Client: How does a nanobody grip a site made mostly of strands, where backbone groups need hydrogen bonds and greasy side chains lie among acidic ones? The target is a DUF3617 domain-containing protein from Vibrionaceae.

Target sequence: MKRKLLGLLMFSFPCLALSSGGYEVSVMVKDAEKELIFPSLEMPFFGQTVISHAGDCAYSGKLTQESETTIRLEGKMSCHYKEGDSFMDMPALSLDGSGQVASIELGDGDAHMWKYNVEVKPIN

Starting nanobody: QVQLVESGGGLVQPGGSLRLSCAASGFDFSNYIMNWVRQPPGKGLEWVSGINYNGGVSMYADSVEGRFTIIRDNDKKMVYLQMTSLKTEDTAVYYCAKDHSELSNNFNLDFDHEGQGTQVTVSS

Backbone model:
Amino acid sequence: MKRKLLGLLMFSFPCLALSSGGYEVSVMVKDAEKELIFPSLEMPFFGQTVISHAGDCAYSGKLTQESETTIRLEGKMSCHYKEGDSFMDMPALSLDGSGQVASIELGDGDAHMWKYNVEVKPIN
Amino acid sequence: QVQLVESGGGLVQPGGSLRLSCAASGFDFSNYIMNWVRQPPGKGLEWVSGINYNGGVSMYADSVEGRFTIIRDNDKKMVYLQMTSLKTEDTAVYYCAKDHSELSNNFNLDFDHEGQGTQVTVSS
Repeated sequence: MKRKLLGLLMFSFPCLALSSGGYEVSVMVKDAEKELIFPSLEMPFFGQTVISHAGDCAYSGKLTQESETTIRLEGKMSCHYKEGDSFMDMPALSLDGSGQVASIELGDGDAHMWKYNVEVKPIN
Repeated sequence: QVQLVESGGGLVQPGGSLRLSCAASGFDFSNYIMNWVRQPPGKGLEWVSGINYNGGVSMYADSVEGRFTIIRDNDKKMVYLQMTSLKTEDTAVYYCAKDHSELSNNFNLDFDHEGQGTQVTVSS
């Protein structure tokens, strides 16, 4: 018998009411020659926004469940430089839930202007 | 010889749905990242979505996130773009594009082949 968050009437689920995200997200952003490695984001719940900081930047991540087997990562980055502020909505990722590393690059070869590297893995 | 043939475009009202198809031949289809790119009237090419070689990772431009789904069928050598909640801004010629890299999760957006395109027009 499975439990539901909404009290005694609802003791059985195929899953908990606030399905655990149960994932660790590792993010690196390379912009020209600068590399920002964000401390890992622990995301125990789907729908939760978690923030990590690297240098002058903050990365805000949110995992949601797309299907029984896929999860979606949405990311936003904000940077507060002395020259001014910068905001970016990162490409959205849909991943199978087994743990994946993916990246996207803008530019060509070693002249990349921008790289977003993400690892999403289950927390054991 | 690499061949990519897009189909499924058409005229649709805002809020409508379309499914684009891309038939691939002449290469080891299941080894490559496949992408959809589009060219709106009077504008340059815009990346829309990509899917890794086995379908375990999908990525989406922010402008189509939550509305479009990329799907691949390696047995049939097909890539699809399921489009929903279409907007007039989605009006474009849509191209299927093959990435240069084999067995990669790095979406470097370095296409070596594209098809001839299929027109999508979203208009009331």

Consultant: Every structure and outcome here is predicted by a model, with no binding measurements behind it. Numbering runs sequentially along each chain, without an antibody scheme. At the start, binder Gly56, Ser58 and Tyr60 pair backbones with target Asp96, Ser94 and Ala92, while binder Asn105 and Phe107 pair with the strand carrying target Ser103 and Glu105.

Client: What does Asn108Arg do in the first round?

Consultant: It is predicted to bind far more tightly and becomes the current lead. The binder's asparagine only grazes target Glu105, whereas the longer, positively charged arginine forms a salt bridge with it, which probably explains the gain.

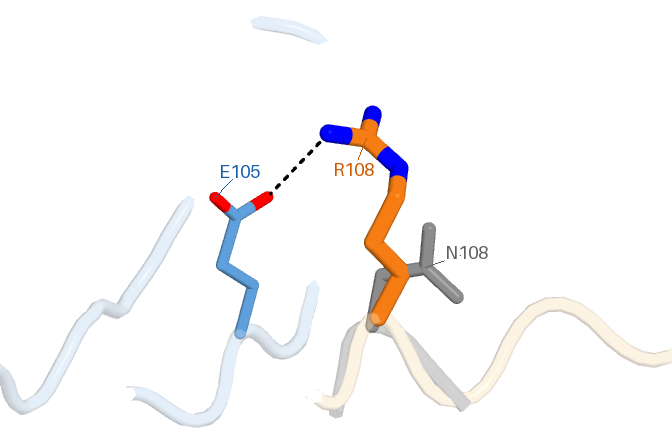
Asn108Arg beside target Glu105, with the old side chain gray, the new one orange and target residues blue. Throughout, dashed lines are the polar contacts of just the one model drawn; the text follows the consensus of the predictions, so the two can differ.

Client: And Asn105Gln?

Consultant: It ranks far worse than the current lead. Binder Asn105 hydrogen-bonds to target Gln100 and the Val101 backbone, rests against Ala102 and pairs backbones with Ser103. With glutamine, the nanobody has no reliable placement. The extra methylene may push the amide past its partners.

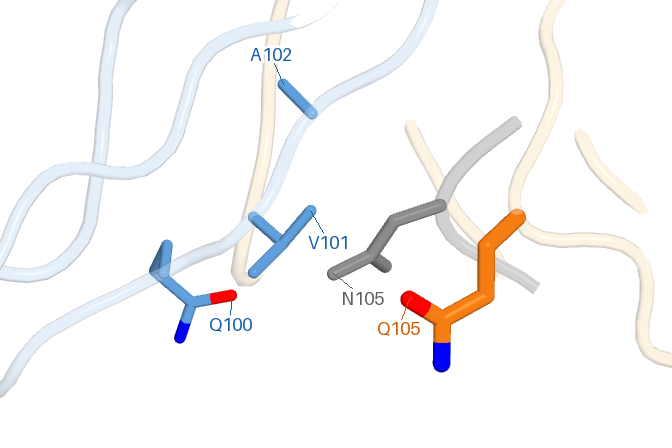
Asn105Gln with target Gln100, Val101 and Ala102.

Client: What about Asn105Asp?

Consultant: The modelled interface deteriorates severely, leaving the binding arrangement uncertain. Aspartate has asparagine's size, but its side chain cannot donate a hydrogen bond and brings negative charge to an acidic site. Either could be responsible.

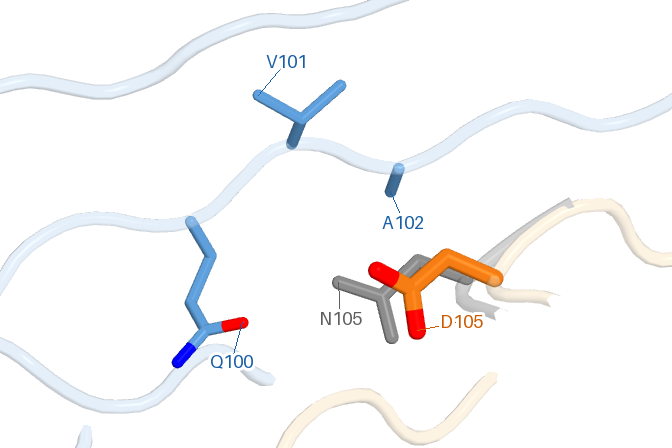
Asn105Asp with target Gln100, Val101 and Ala102.

Client: How does Gly56Lys fare?

Consultant: It ranks better and joins Arg108 in the current lead. Glycine offers only a backbone hydrogen bond to target Asp96. Lysine keeps that bond, lies against the aspartate and forms a salt bridge with it, so complementary charge seems to reinforce the existing pairing.

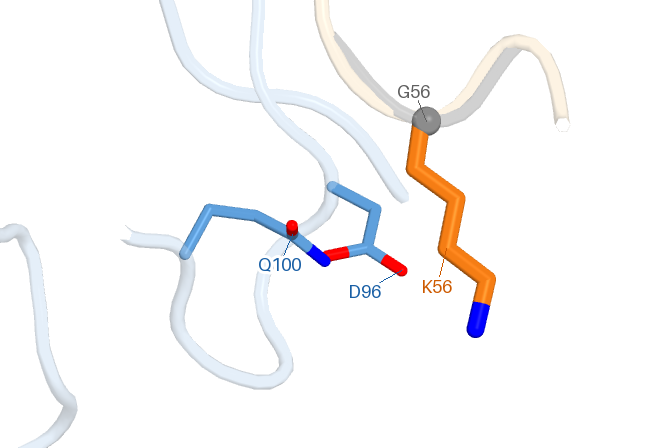
Gly56Lys with target Asp96 and Gln100.

Client: What happens with Asn106Thr?

Consultant: Predicted binding is weaker. Binder Asn106 hydrogen-bonds to target Ser103 and Glu105. Threonine keeps the Ser103 bond but merely touches Glu105, and neighbouring binder Asn105 loses contact with target Ala102. Branching close to the backbone may disturb the fit of this stretch.

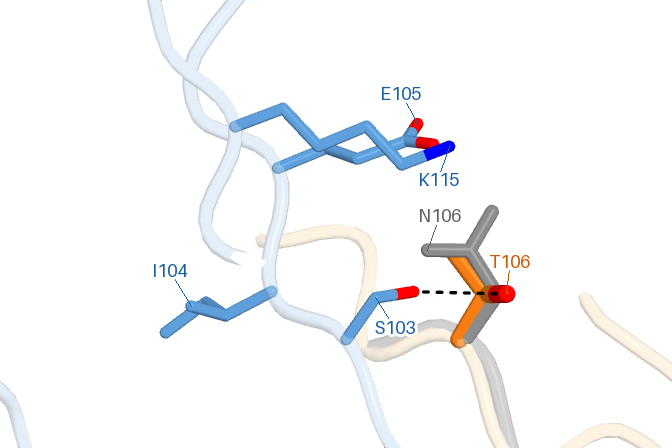
Asn106Thr with target Ser103, Ile104, Glu105 and Lys115.

Client: And Ser58Met?

Consultant: It ranks about the same, so serine stays. The backbone bond to target Ser94 persists, methionine adds contact with that residue, and binder Arg108 settles against target Glu105. The extra contact brings no evident benefit.

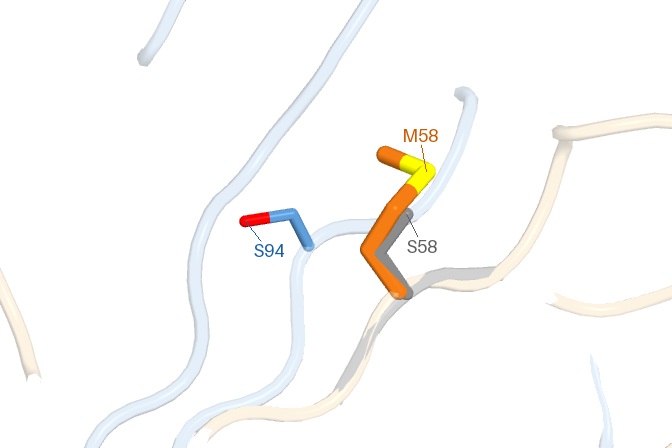
Ser58Met with target Ser94.

Client: What does Ser58Gln do at that position?

Consultant: It is predicted to bind far more weakly. Glutamine also keeps the backbone bond and touches target Ser94, but the nanobody shifts. Binder Val57 loses contact with target Leu95, and binder Asn106 loses its hydrogen bond to target Glu105. Since methionine is tolerated, the polar amide is a likelier cause than length alone.

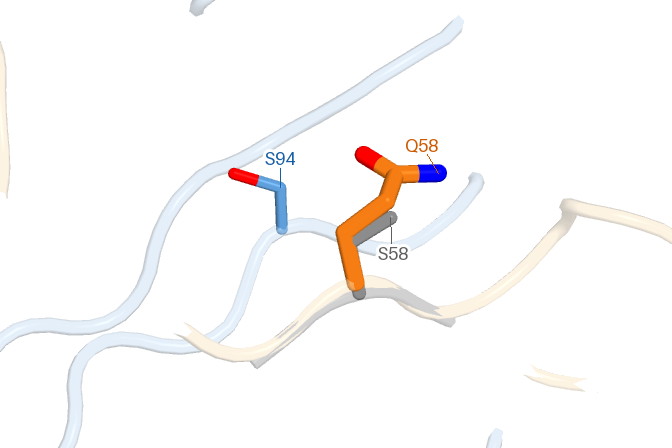
Ser58Gln with target Ser94.

Client: How does the round with Phe107Arg go?

Consultant: The modelled interface deteriorates sharply. Binder Phe107 pairs its backbone with target Ser103 and Glu105 and lays its ring against Ile104. The arginine variant cannot be placed with confidence, plausibly because a flexible, charged group makes a poor partner for that hydrophobic side chain.

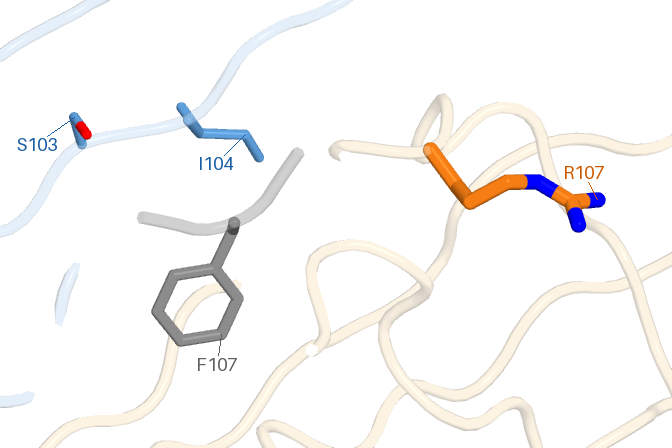
Phe107Arg, laid onto the earlier design's pose, with target Ser103 and Ile104.

Client: What about Met59Ser?

Consultant: That substitution ranks worse. Binder Met59 spreads across target Leu93, Ala102, Ser103 and Ile104, while serine only skims Ala92, Leu93 and Ile104. Binder Trp47 also loses target Ile104, and binder Asn105 loses target Ala102. A small polar residue apparently leaves this largely nonpolar patch underfilled.

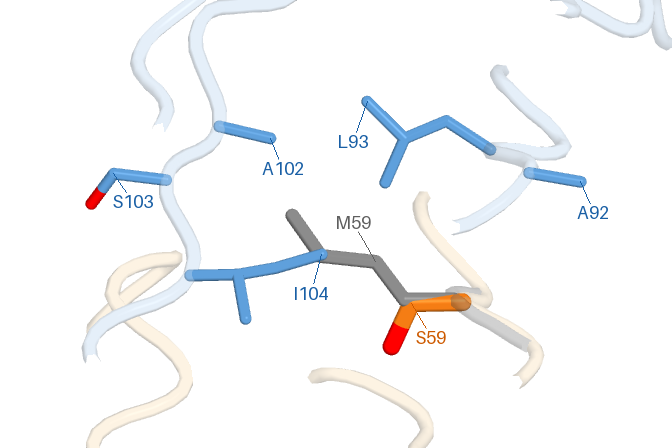
Met59Ser with target Ala92, Leu93, Ala102, Ser103 and Ile104.

Client: And Met59Leu?

Consultant: It ranks far worse than the current lead. Leucine still meets target Leu93 and Ile104 but misses Ala102 and Ser103, and binder Asn105 again loses target Ala102. Methionine's unbranched reach seems to matter beyond hydrophobicity, though the contacts do not explain why leucine costs more than serine.

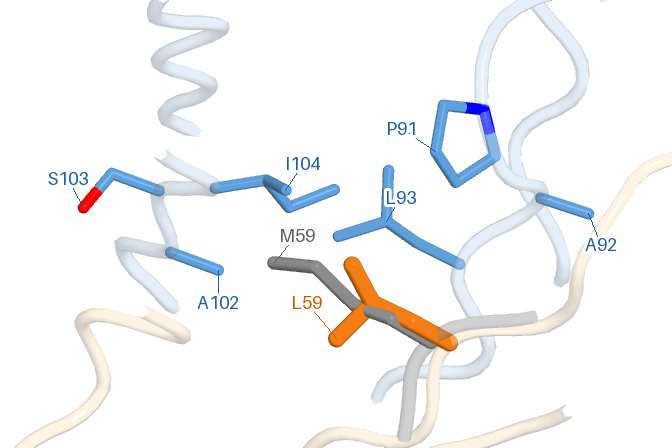
Met59Leu with target Pro91, Ala92, Leu93, Ala102, Ser103 and Ile104.

Client: What comes of Asn105Pro?

Consultant: Binding is predicted to be much weaker, and no dependable arrangement emerges. Proline lacks both the side-chain amide and the backbone NH, and its ring restricts the chain. That probably undermines the bonds asparagine makes to target Gln100, Val101 and Ser103.

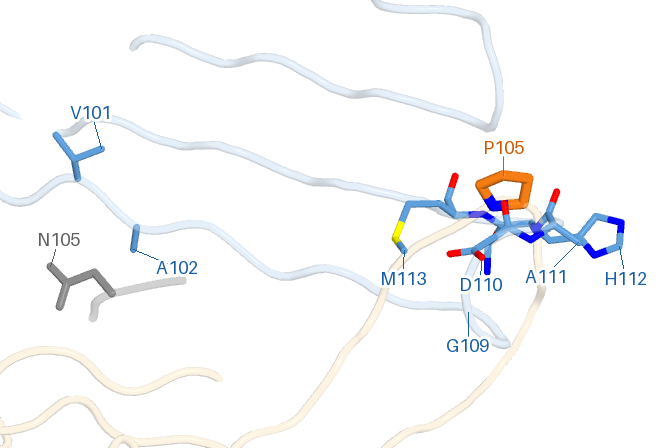
Asn105Pro, laid onto the earlier design's pose, with target Val101, Ala102 and Gly109 through Met113.

Client: How about Lys56His?

Consultant: The modelled interface deteriorates, so lysine stays. Histidine retains the backbone bond to target Asp96 but gives up the salt bridge and side-chain contact. Glycine and the mostly neutral histidine both trail lysine, suggesting that a long, positive side chain suits this spot.

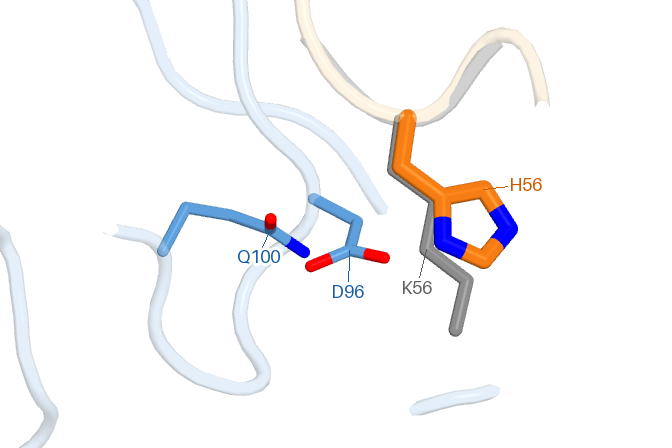
Lys56His with target Asp96 and Gln100.

Client: What does His100Pro do?

Consultant: The modelled interface improves, and the substitution enters the current lead alongside Lys56 and Arg108. Neither residue at binder position 100 touches the target consistently, so contacts do not explain the gain. Proline might stiffen the binder's loop in a useful shape, but that is conjecture.

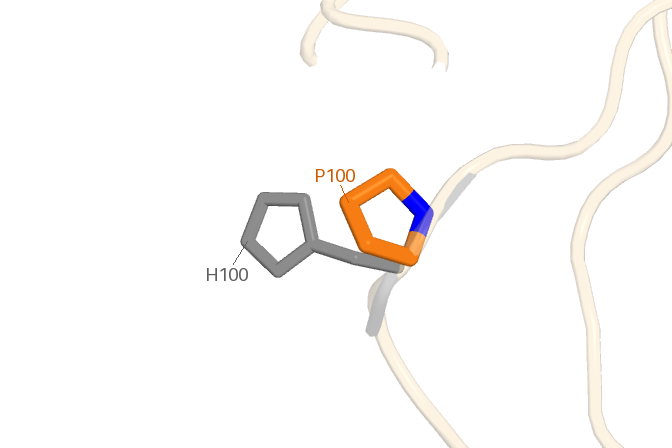
His100Pro, with no target residue close enough to be drawn.

Client: And Asn105His?

Consultant: It is predicted to bind more weakly. Histidine preserves the backbone pairing with target Ser103 but loses asparagine's hydrogen bond to the Val101 backbone and its contact with Ala102. The ring presumably fits less well than the compact amide.

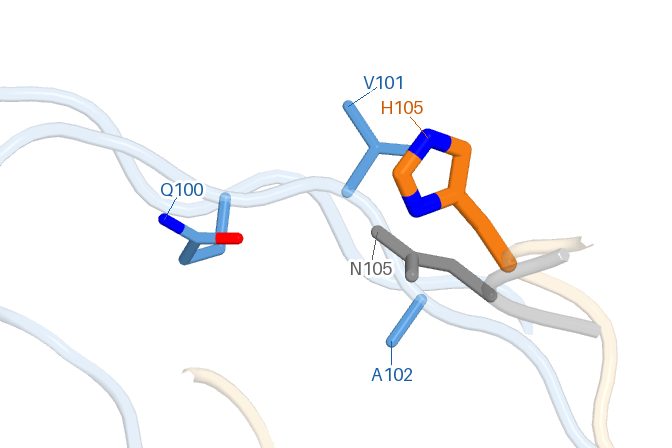
Asn105His with target Gln100, Val101 and Ala102.

Client: How does Phe107Tyr fare?

Consultant: It ranks far worse, with no trustworthy placement on the target. Tyrosine adds only a hydroxyl to the ring that lies against target Ile104. Taken with the arginine result, this suggests little tolerance for polarity or extra length there.

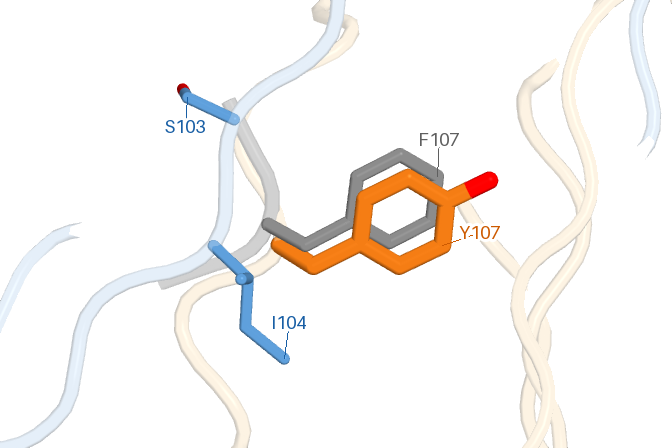
Phe107Tyr with target Ser103 and Ile104.

Client: What about Asn106Gly?

Consultant: The modelled interface deteriorates. The hydrogen bonds to target Ser103 and Glu105 disappear, leaving a faint brush with Ser103. Losing the side chain is the likely cost, and glycine may also loosen the backbone.

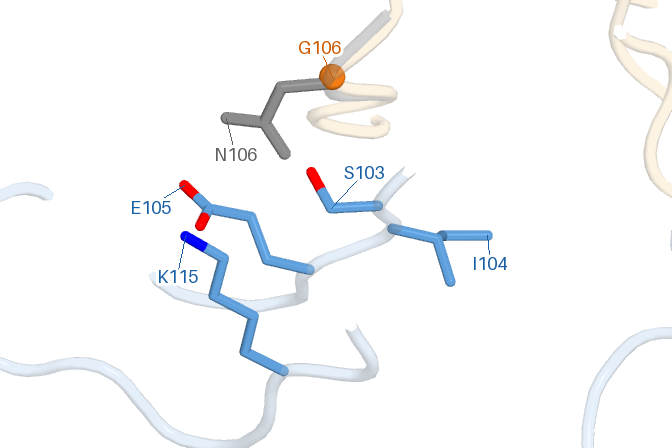
Asn106Gly with target Ser103, Ile104, Glu105 and Lys115.

Client: And Asn106Asp?

Consultant: Predicted binding is essentially unchanged, and the current lead keeps asparagine. Aspartate holds the hydrogen bond to target Ser103 and drops the one to Glu105. That lost bond therefore looks dispensable, which makes shape the more plausible reason for threonine's setback.

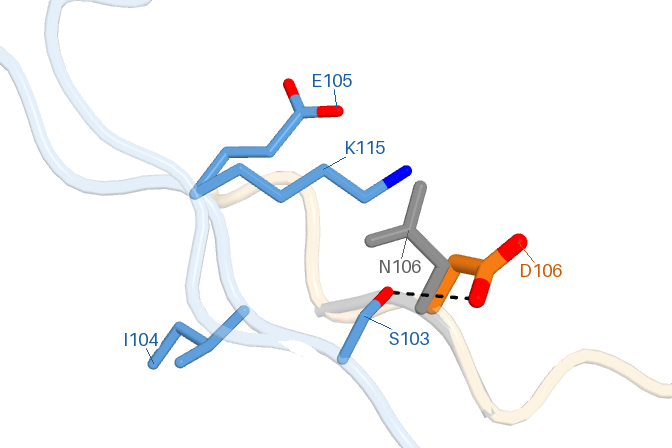
Asn106Asp with target Ser103, Ile104, Glu105 and Lys115.

Client: Which design is best overall?

Consultant: Gly56Lys/His100Pro/Asn108Arg, which ranks far better than the start and has a confidently predicted interface. Its sequence is: QVQLVESGGGLVQPGGSLRLSCAASGFDFSNYIMNWVRQPPGKGLEWVSGINYNGKVSMYADSVEGRFTIIRDNDKKMVYLQMTSLKTEDTAVYYCAKDPSELSNNFRLDFDHEGQGTQVTVSS

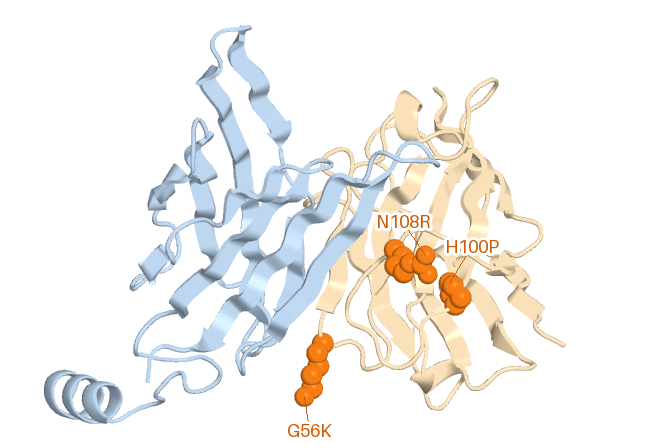
The whole final complex, with the target pale blue, the binder pale orange and the side chains that differ from the start as orange spheres.

Client: So what does this target want from a binder?

Consultant: The predictions favor backbone pairing along its strands, through binder positions 56, 58, 60, 105 and 107, around a closely fitted nonpolar centre. There they prefer unbranched Met59 across target Leu93, Ala102 and Ile104, and the plain ring of binder Phe107 against target Ile104. Binder Trp47, Val57 and Leu109 add hydrophobic contact, though no substitution tests them.

Among the binder's polar residues, they favor asparagine at 105, reaching the target Val101 backbone, and asparagine or aspartate at 106, bonding to target Ser103. Long, positive side chains are preferred at binder 56 and 108, facing target Asp96 and Glu105, although in the final model Arg108 touches Glu105 without the earlier salt bridge. Proline is favored at binder 100, despite having no steady contact.

The predictions argue against replacing binder Asn105, shrinking or branching Met59, adding polarity to Phe107, or using glutamine at 58 and threonine or glycine at 106. At positions 59, 105 and 107, even conservative substitutions are predicted to weaken binding greatly.